A methionine sits beside a run of nonpolar side chains on one helix of cyclic pyranopterin monophosphate synthase, the target of this 64-residue minibinder. Every structure and binding effect described here is predicted by computer, not measured.

Target sequence: MYSHLDAQNRPAMVDVGDKPVTRRTAHAVATVALPAELGELLQDGEIATKKGPIFQTAILAGVMAAKRTSELVPLCHAIALEDCRLEIVPHADRGEIAVHCRVRAEAKTGVEMEALTGASVAALAVYDMAKAVSHGIVIKEIRLLEKTGGKSDFRAA

Starting binder: MEFYFDDDPDKNGPPGVSKDKEKVKKHYEMMKKLLEKNPKFKKVFEADFVKNGEYYELVVREKK

That methionine is target M64, and its helix also carries I59, L60 and V63. Substitutions are always in the binder. Each mutant is built on and compared with the baseline, the best design up to that point.

## Mutant 1

G13->M changes a loop residue with no stable contact, while M31->H, L34->H and V44->L alter residues touching target Q56/L60, P53/Q56/T57/L60 and M64, respectively. The result is a large predicted loss. No reliable pose emerges, perhaps because polar histidines fit poorly against L60, though no substitution is isolated.

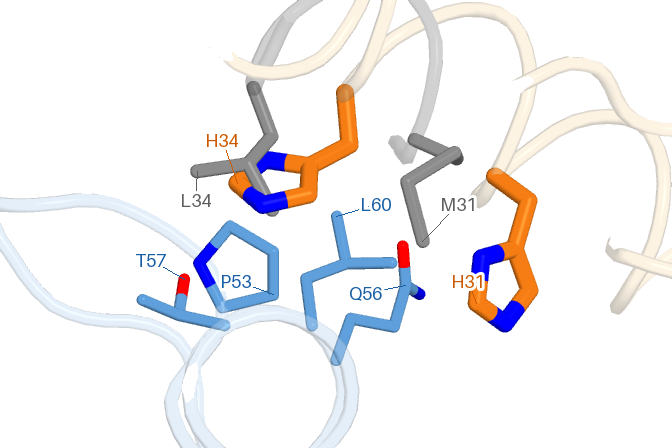
L34->H and M31->H near target P53, Q56, T57 and L60, with old side chains gray, new ones orange and target residues blue. Each close-up shows one of several predicted models, with close polar atoms joined by dashes; some don't hold up in repeat predictions, and the text doesn't count them.

## Mutant 2

L34->Q accompanies F41->L, which replaces a ring lying across target T57, L60, A61 and M64. L58->A removes a grazing contact with target Q56, and E62->L a salt bridge to target K67. The predicted loss is large. The binder's placement becomes uncertain, plausibly because nonpolar bulk and a charge pair disappear together.

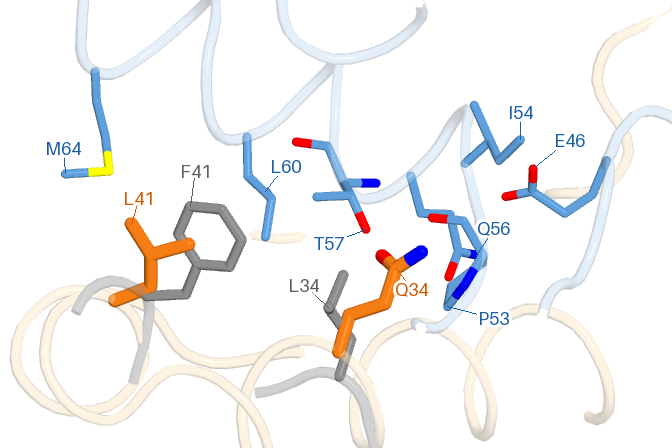
F41->L and L34->Q overlaid on the earlier pose, near target P53, T57, L60 and M64.

## Mutant 3

N12->P alters a loop position with no steady partner, and M30->L replaces a first-helix residue resting against target E46. Together they bring a large predicted loss. Without a dependable pose, contacts cannot explain it.

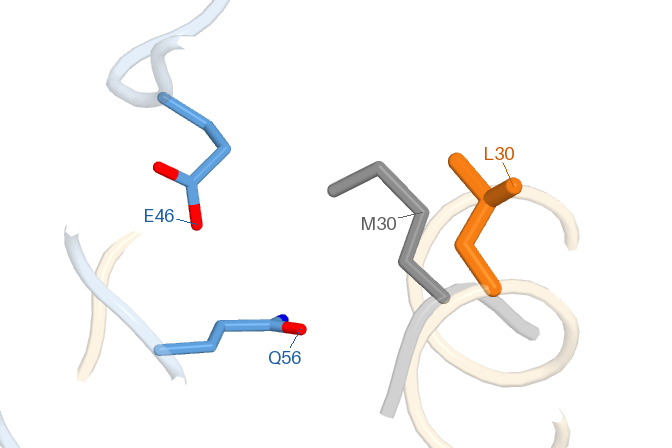
M30->L overlaid on the earlier pose, beside target E46 and Q56.

## Mutant 4

M30->L, at the contact with target E46, is now paired with P14->V, in a loop without lasting contact. A large predicted loss follows. The complex cannot be modelled reliably; the shared leucine may be unhelpful in this background, but it is never tested alone.

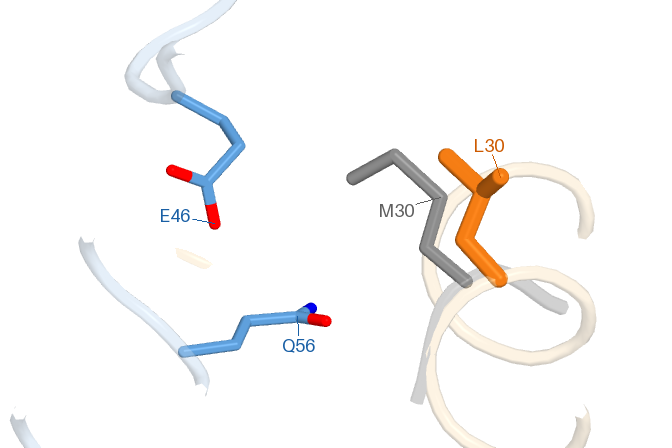
M30->L placed on the earlier pose, with target E46 and Q56.

## Mutant 5

K40->W and L58->M replace residues that only brush target M64 and Q56, respectively. This mutant suffers a large predicted loss. Its pose is unresolved, and such faint original contacts offer little explanation, although a bulky tryptophan could crowd the interface edge.

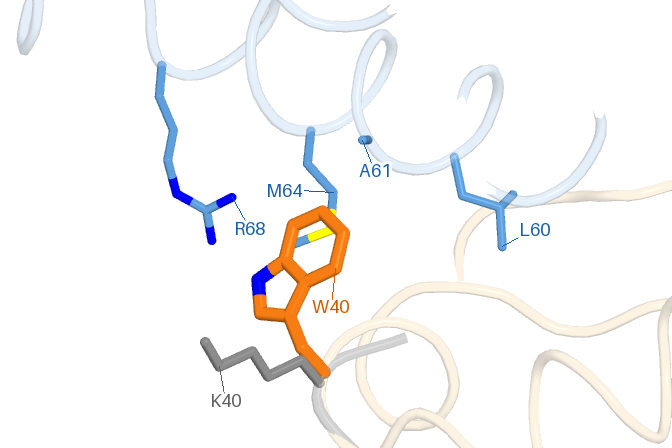
K40->W overlaid on the earlier pose, near target L60, A61, M64 and R68.

## Mutant 6

F3->V and D7->K join P14->V and M30->L. Binder F3 touches target I59 and M30 touches target E46, while D7 and P14 have no steady partners. The combination yields a predicted gain and becomes the baseline.

The pose shifts: binder V3 meets target V63, V14 settles against target F55 and I59, and L30 skims target P53 and Q56, while L34 leaves target L60. Since only F3->V and D7->K separate this from mutant 4, one or both make the difference, possibly by letting V14 reach that hydrophobic patch.

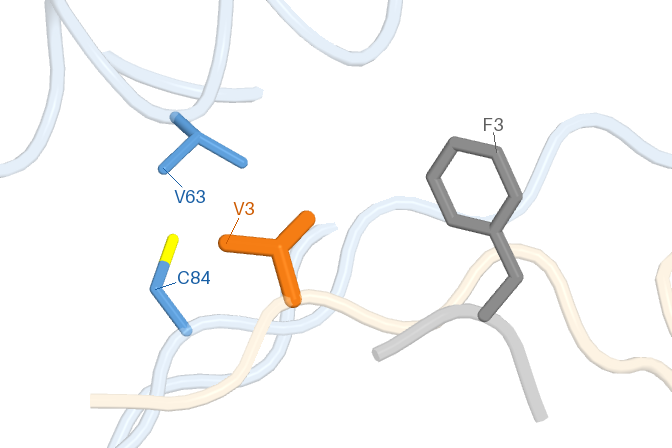
F3->V near target V63 and C84, with the old binder laid onto the new pose.

## Mutant 7

L35->Y replaces a leucine grazing target L60, and V44->I enlarges a valine touching target M64. The outcome is a large predicted loss. Binder I44 keeps M64 and L30 gains target P53, but Y35 finds no partner and F41 loses target A61. Added bulk may disturb how the binder's helices sit.

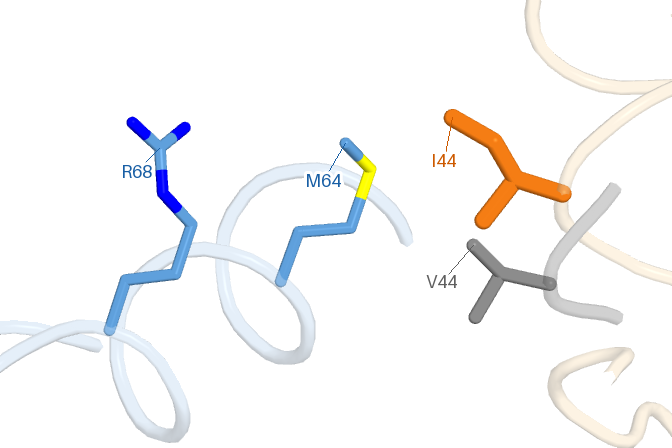
V44->I beside target M64 and R68.

## Mutant 8

V14->S changes the contact with target F55 and I59, and L34->I the contact with target P53, Q56 and T57. A large predicted loss results. Binder S14 makes no steady contact, I34 loses T57, and the backbone hydrogen bonds from H27 and M31 to target Q56 vanish. Serine is probably too small and polar for its patch, and isoleucine's branching may unseat the helix.

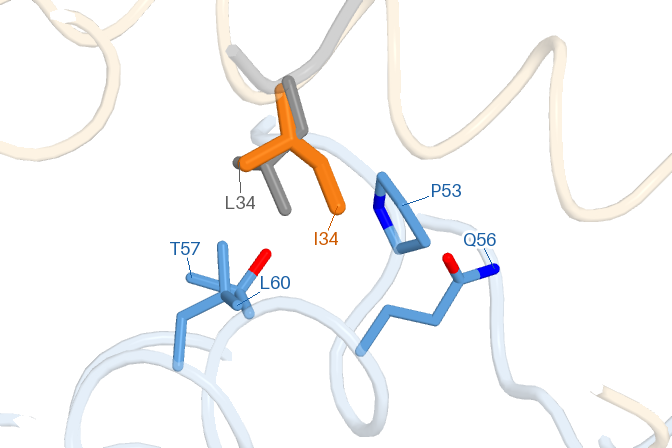
L34->I near target P53, Q56, T57 and L60.

## Mutant 9

D6->N alters a residue with no stable partner. L34->R and F41->Y change side chains covering the target helix from P53 to M64, and E62->R reverses the charge paired with target K67. The predicted loss is large, and no trustworthy pose remains. Repulsion from K67 and polar groups against nonpolar surface are both plausible causes.

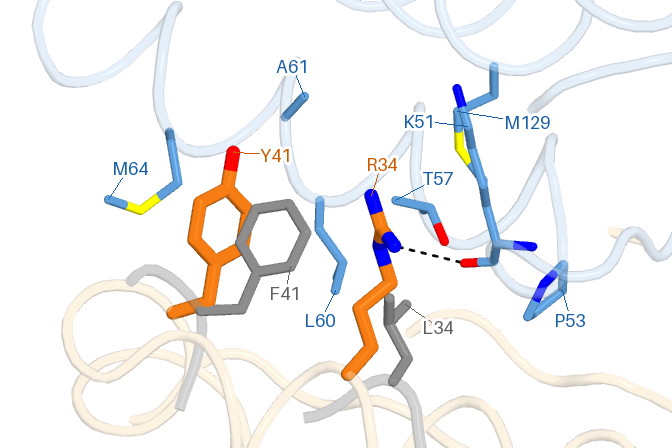
F41->Y and L34->R near target P53, T57, L60, A61 and M64.

## Mutant 10

F5->Y modifies a ring touching target I59, and F45->I replaces one spanning target L60, V63 and M64. L34->I and E62->R recur, at the contacts with target P53/Q56/T57 and K67. This set produces a large predicted loss. With no settled pose, reduced hydrophobic coverage and charge reversal remain inseparable suspects.

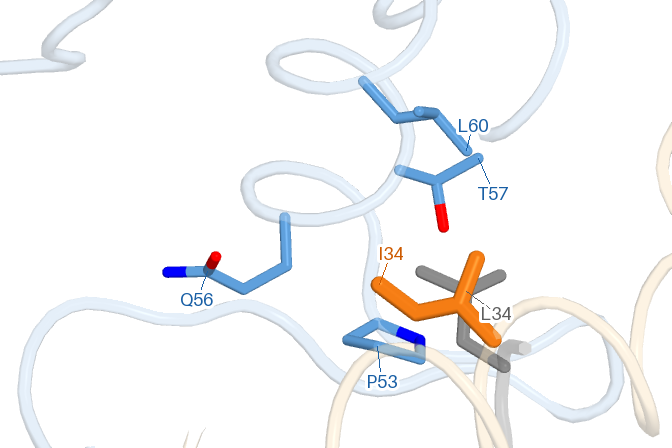
L34->I with target P53, Q56, T57 and L60.

## Mutant 11

V17->Q, in a loop, and E29->N, in the first helix, change residues that make no steady target contact. The pair gives a predicted gain and is carried forward. Neither new side chain engages the target, and binder V3 loses target V63, so the contacts do not explain the gain.

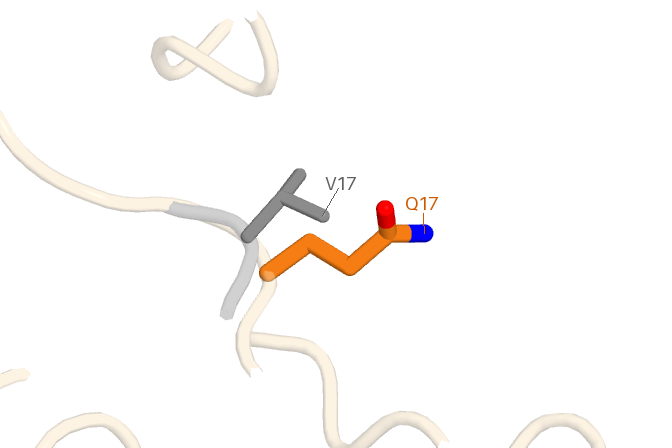
V17->Q, with no target residue close enough to draw.

## Mutant 12

V14->T adds a hydroxyl against target F55 and I59. H27->Q replaces a histidine that leans on target D44 and hydrogen-bonds to its backbone and to target Q56. The result is a predicted loss.

Binder T14 keeps I59 and bonds to the backbone of target I88, but loses F55. Q27 adds a bond to Q56 but stops leaning on D44, and binder V44 leaves target M64. The new hydrogen bonds, and contacts gained near the binder's N-terminus, apparently cannot repay the lost packing.

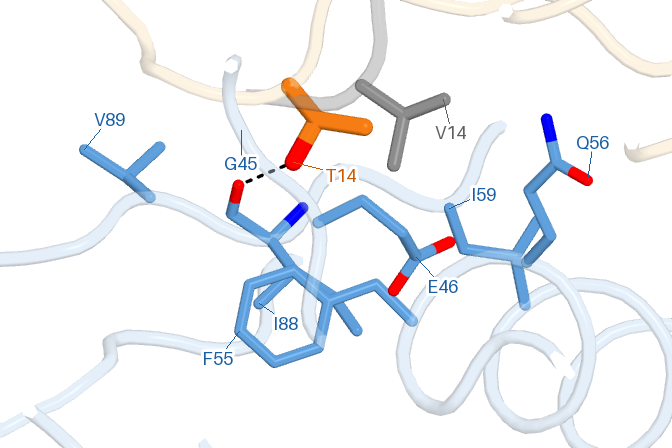
V14->T near target F55, I59 and I88.

## Mutant 13

D6->E lengthens an acid that now lies near target E87, and N12->P replaces a residue now touching target P90. A predicted gain makes this the new baseline. Binder E6 still faces a like charge, P12 keeps P90, and M1 gains target L81. Proline may stiffen the loop usefully, though its share is not isolated and mutant 3 shows that the benefit is not general.

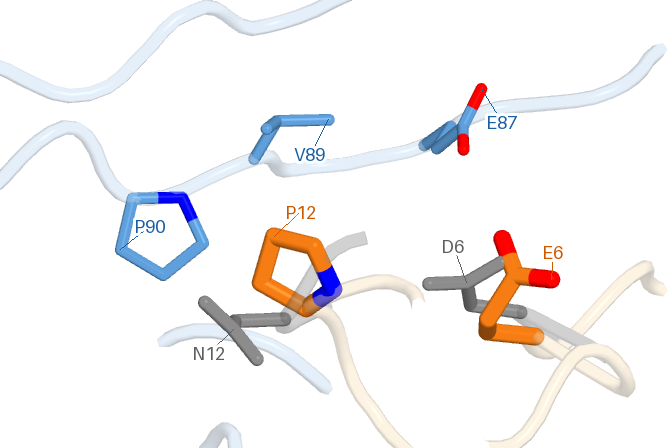
N12->P and D6->E beside target E87, V89 and P90.

## Mutant 14

L35->G removes a side chain that brushes target L60, and F45->I replaces the ring over target L60, V63 and M64. They incur a large predicted loss. The binder has no convincing placement; glycine may loosen its helix, and isoleucine probably covers less surface than phenylalanine.

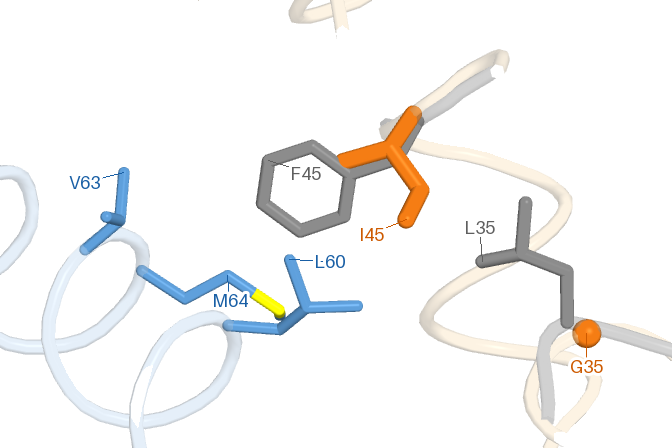
F45->I and L35->G overlaid on the earlier pose, near target L60, V63 and M64.

## Mutant 15

Y4->F removes the hydroxyl from a ring against target R85, and K26->I replaces the lysine salt-bridged to target D44. The mutant shows a large predicted loss. Its pose shifts, with F4 only skimming target R85 and L86 and I26 unengaged. Binder P15 gains target E46 and F55, but V14 loses F55 and P12 loses target P90. The salt bridge may help hold the binder in register.

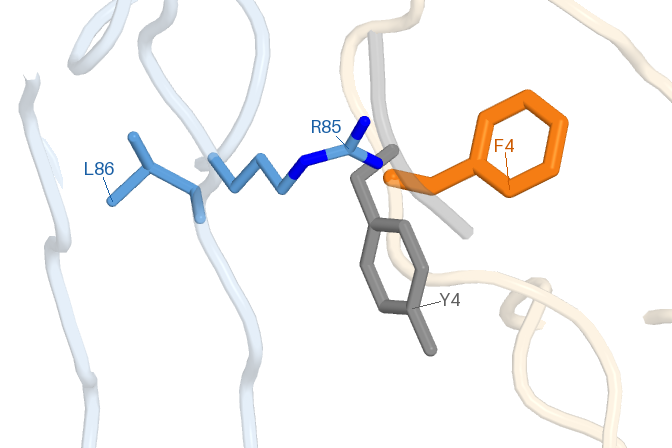
Y4->F beside target R85 and L86.

## Mutant 16

V14->I and L30->Y enlarge residues touching target F55/I59 and P53, respectively. K26->A removes the salt bridge to target D44, and F45->I the ring over target L60, V63 and M64. A large predicted loss ensues, with no credible pose. Every mutant altering binder K26 or F45 fares badly, suggesting that both matter, although neither changes alone.

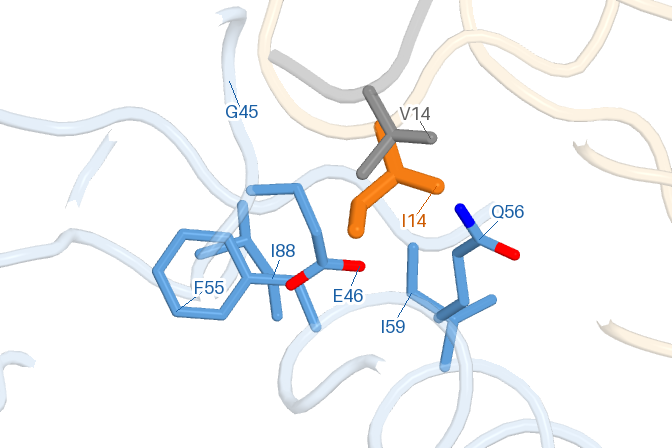
V14->I near target F55, Q56, I59 and I88.

## Mutant 17

H27->E replaces the histidine engaging target D44 and Q56, and L30->Q the leucine against target P53. The predicted loss is large. Binder E27 retains only its backbone bond to Q56, Q30 still touches P53, and V14 leaves target F55 and I59. An acid near target D44 and E46 is probably repelled.

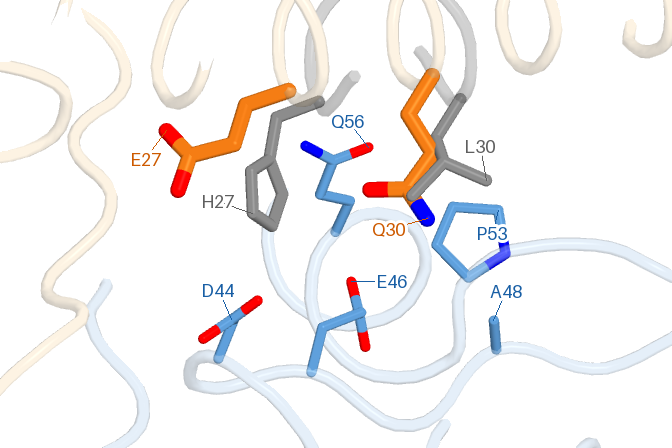
L30->Q and H27->E near target D44, E46, P53 and Q56.

## Mutant 18

V14->F and L30->M change the contacts with target F55/I59 and P53, while Q17->V and Y55->D alter binder residues without steady partners. The combination brings a large predicted loss. Binder F14 meets target Q56 instead, and M30 adds target E46, but H27 stops leaning on target D44 and L34 loses P53. Phenylalanine may be too large for valine's niche.

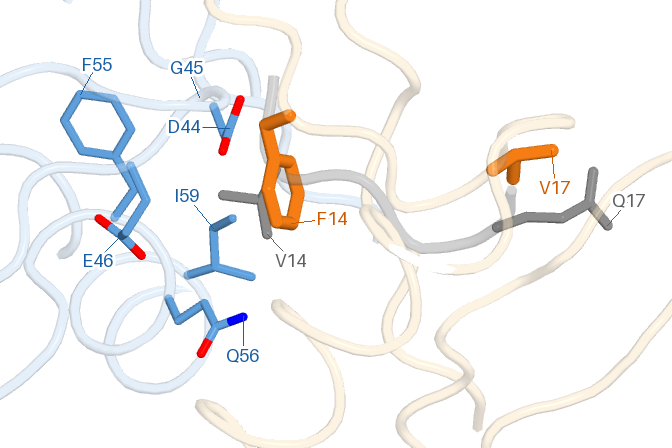
V14->F and Q17->V, with target D44, E46, F55, Q56 and I59.

## What the target favors

The best design is mutant 13, a large predicted gain over the start, with a confidently modelled interface. It carries F3->V, D6->E, D7->K, N12->P, P14->V, V17->Q, E29->N and M30->L.

Final binder: MEVYFEKDPDKPGVPGQSKDKEKVKKHYNLMKKLLEKNPKFKKVFEADFVKNGEYYELVVREKK

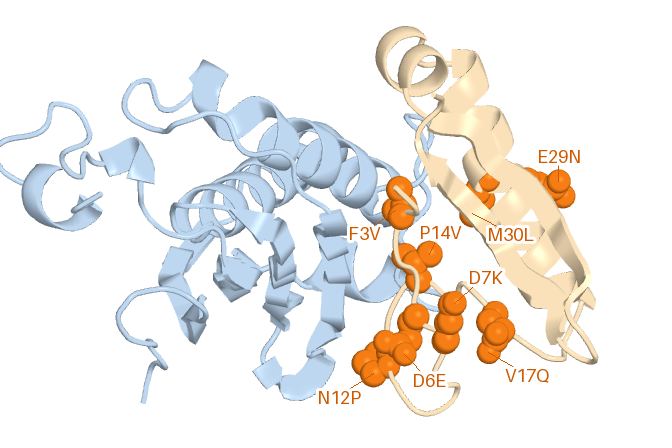
The final complex, with the target pale blue, the binder pale orange and side chains that differ from the start as orange spheres.

The predictions favor hydrophobic coverage of the target helix: binder F41 and F45 over target L60, V63 and M64, with V44 beside them, and M31, L30 and L34 along the stretch from target P53 to L60. At binder position 14, a compact nonpolar valine appears to suit target F55 and I59, while M1, Y4 and P12 extend the interface along the target's strand.

Around this core, the models favor a positive K26 opposite target D44, a negative E62 opposite target K67, and H27 bonding to target D44 and Q56. They disfavor polar or larger residues at binder position 14, replacing L34, shrinking the phenylalanines, breaking either salt bridge and placing an acid at position 27. Because substitutions always come in groups, these preferences remain inferences.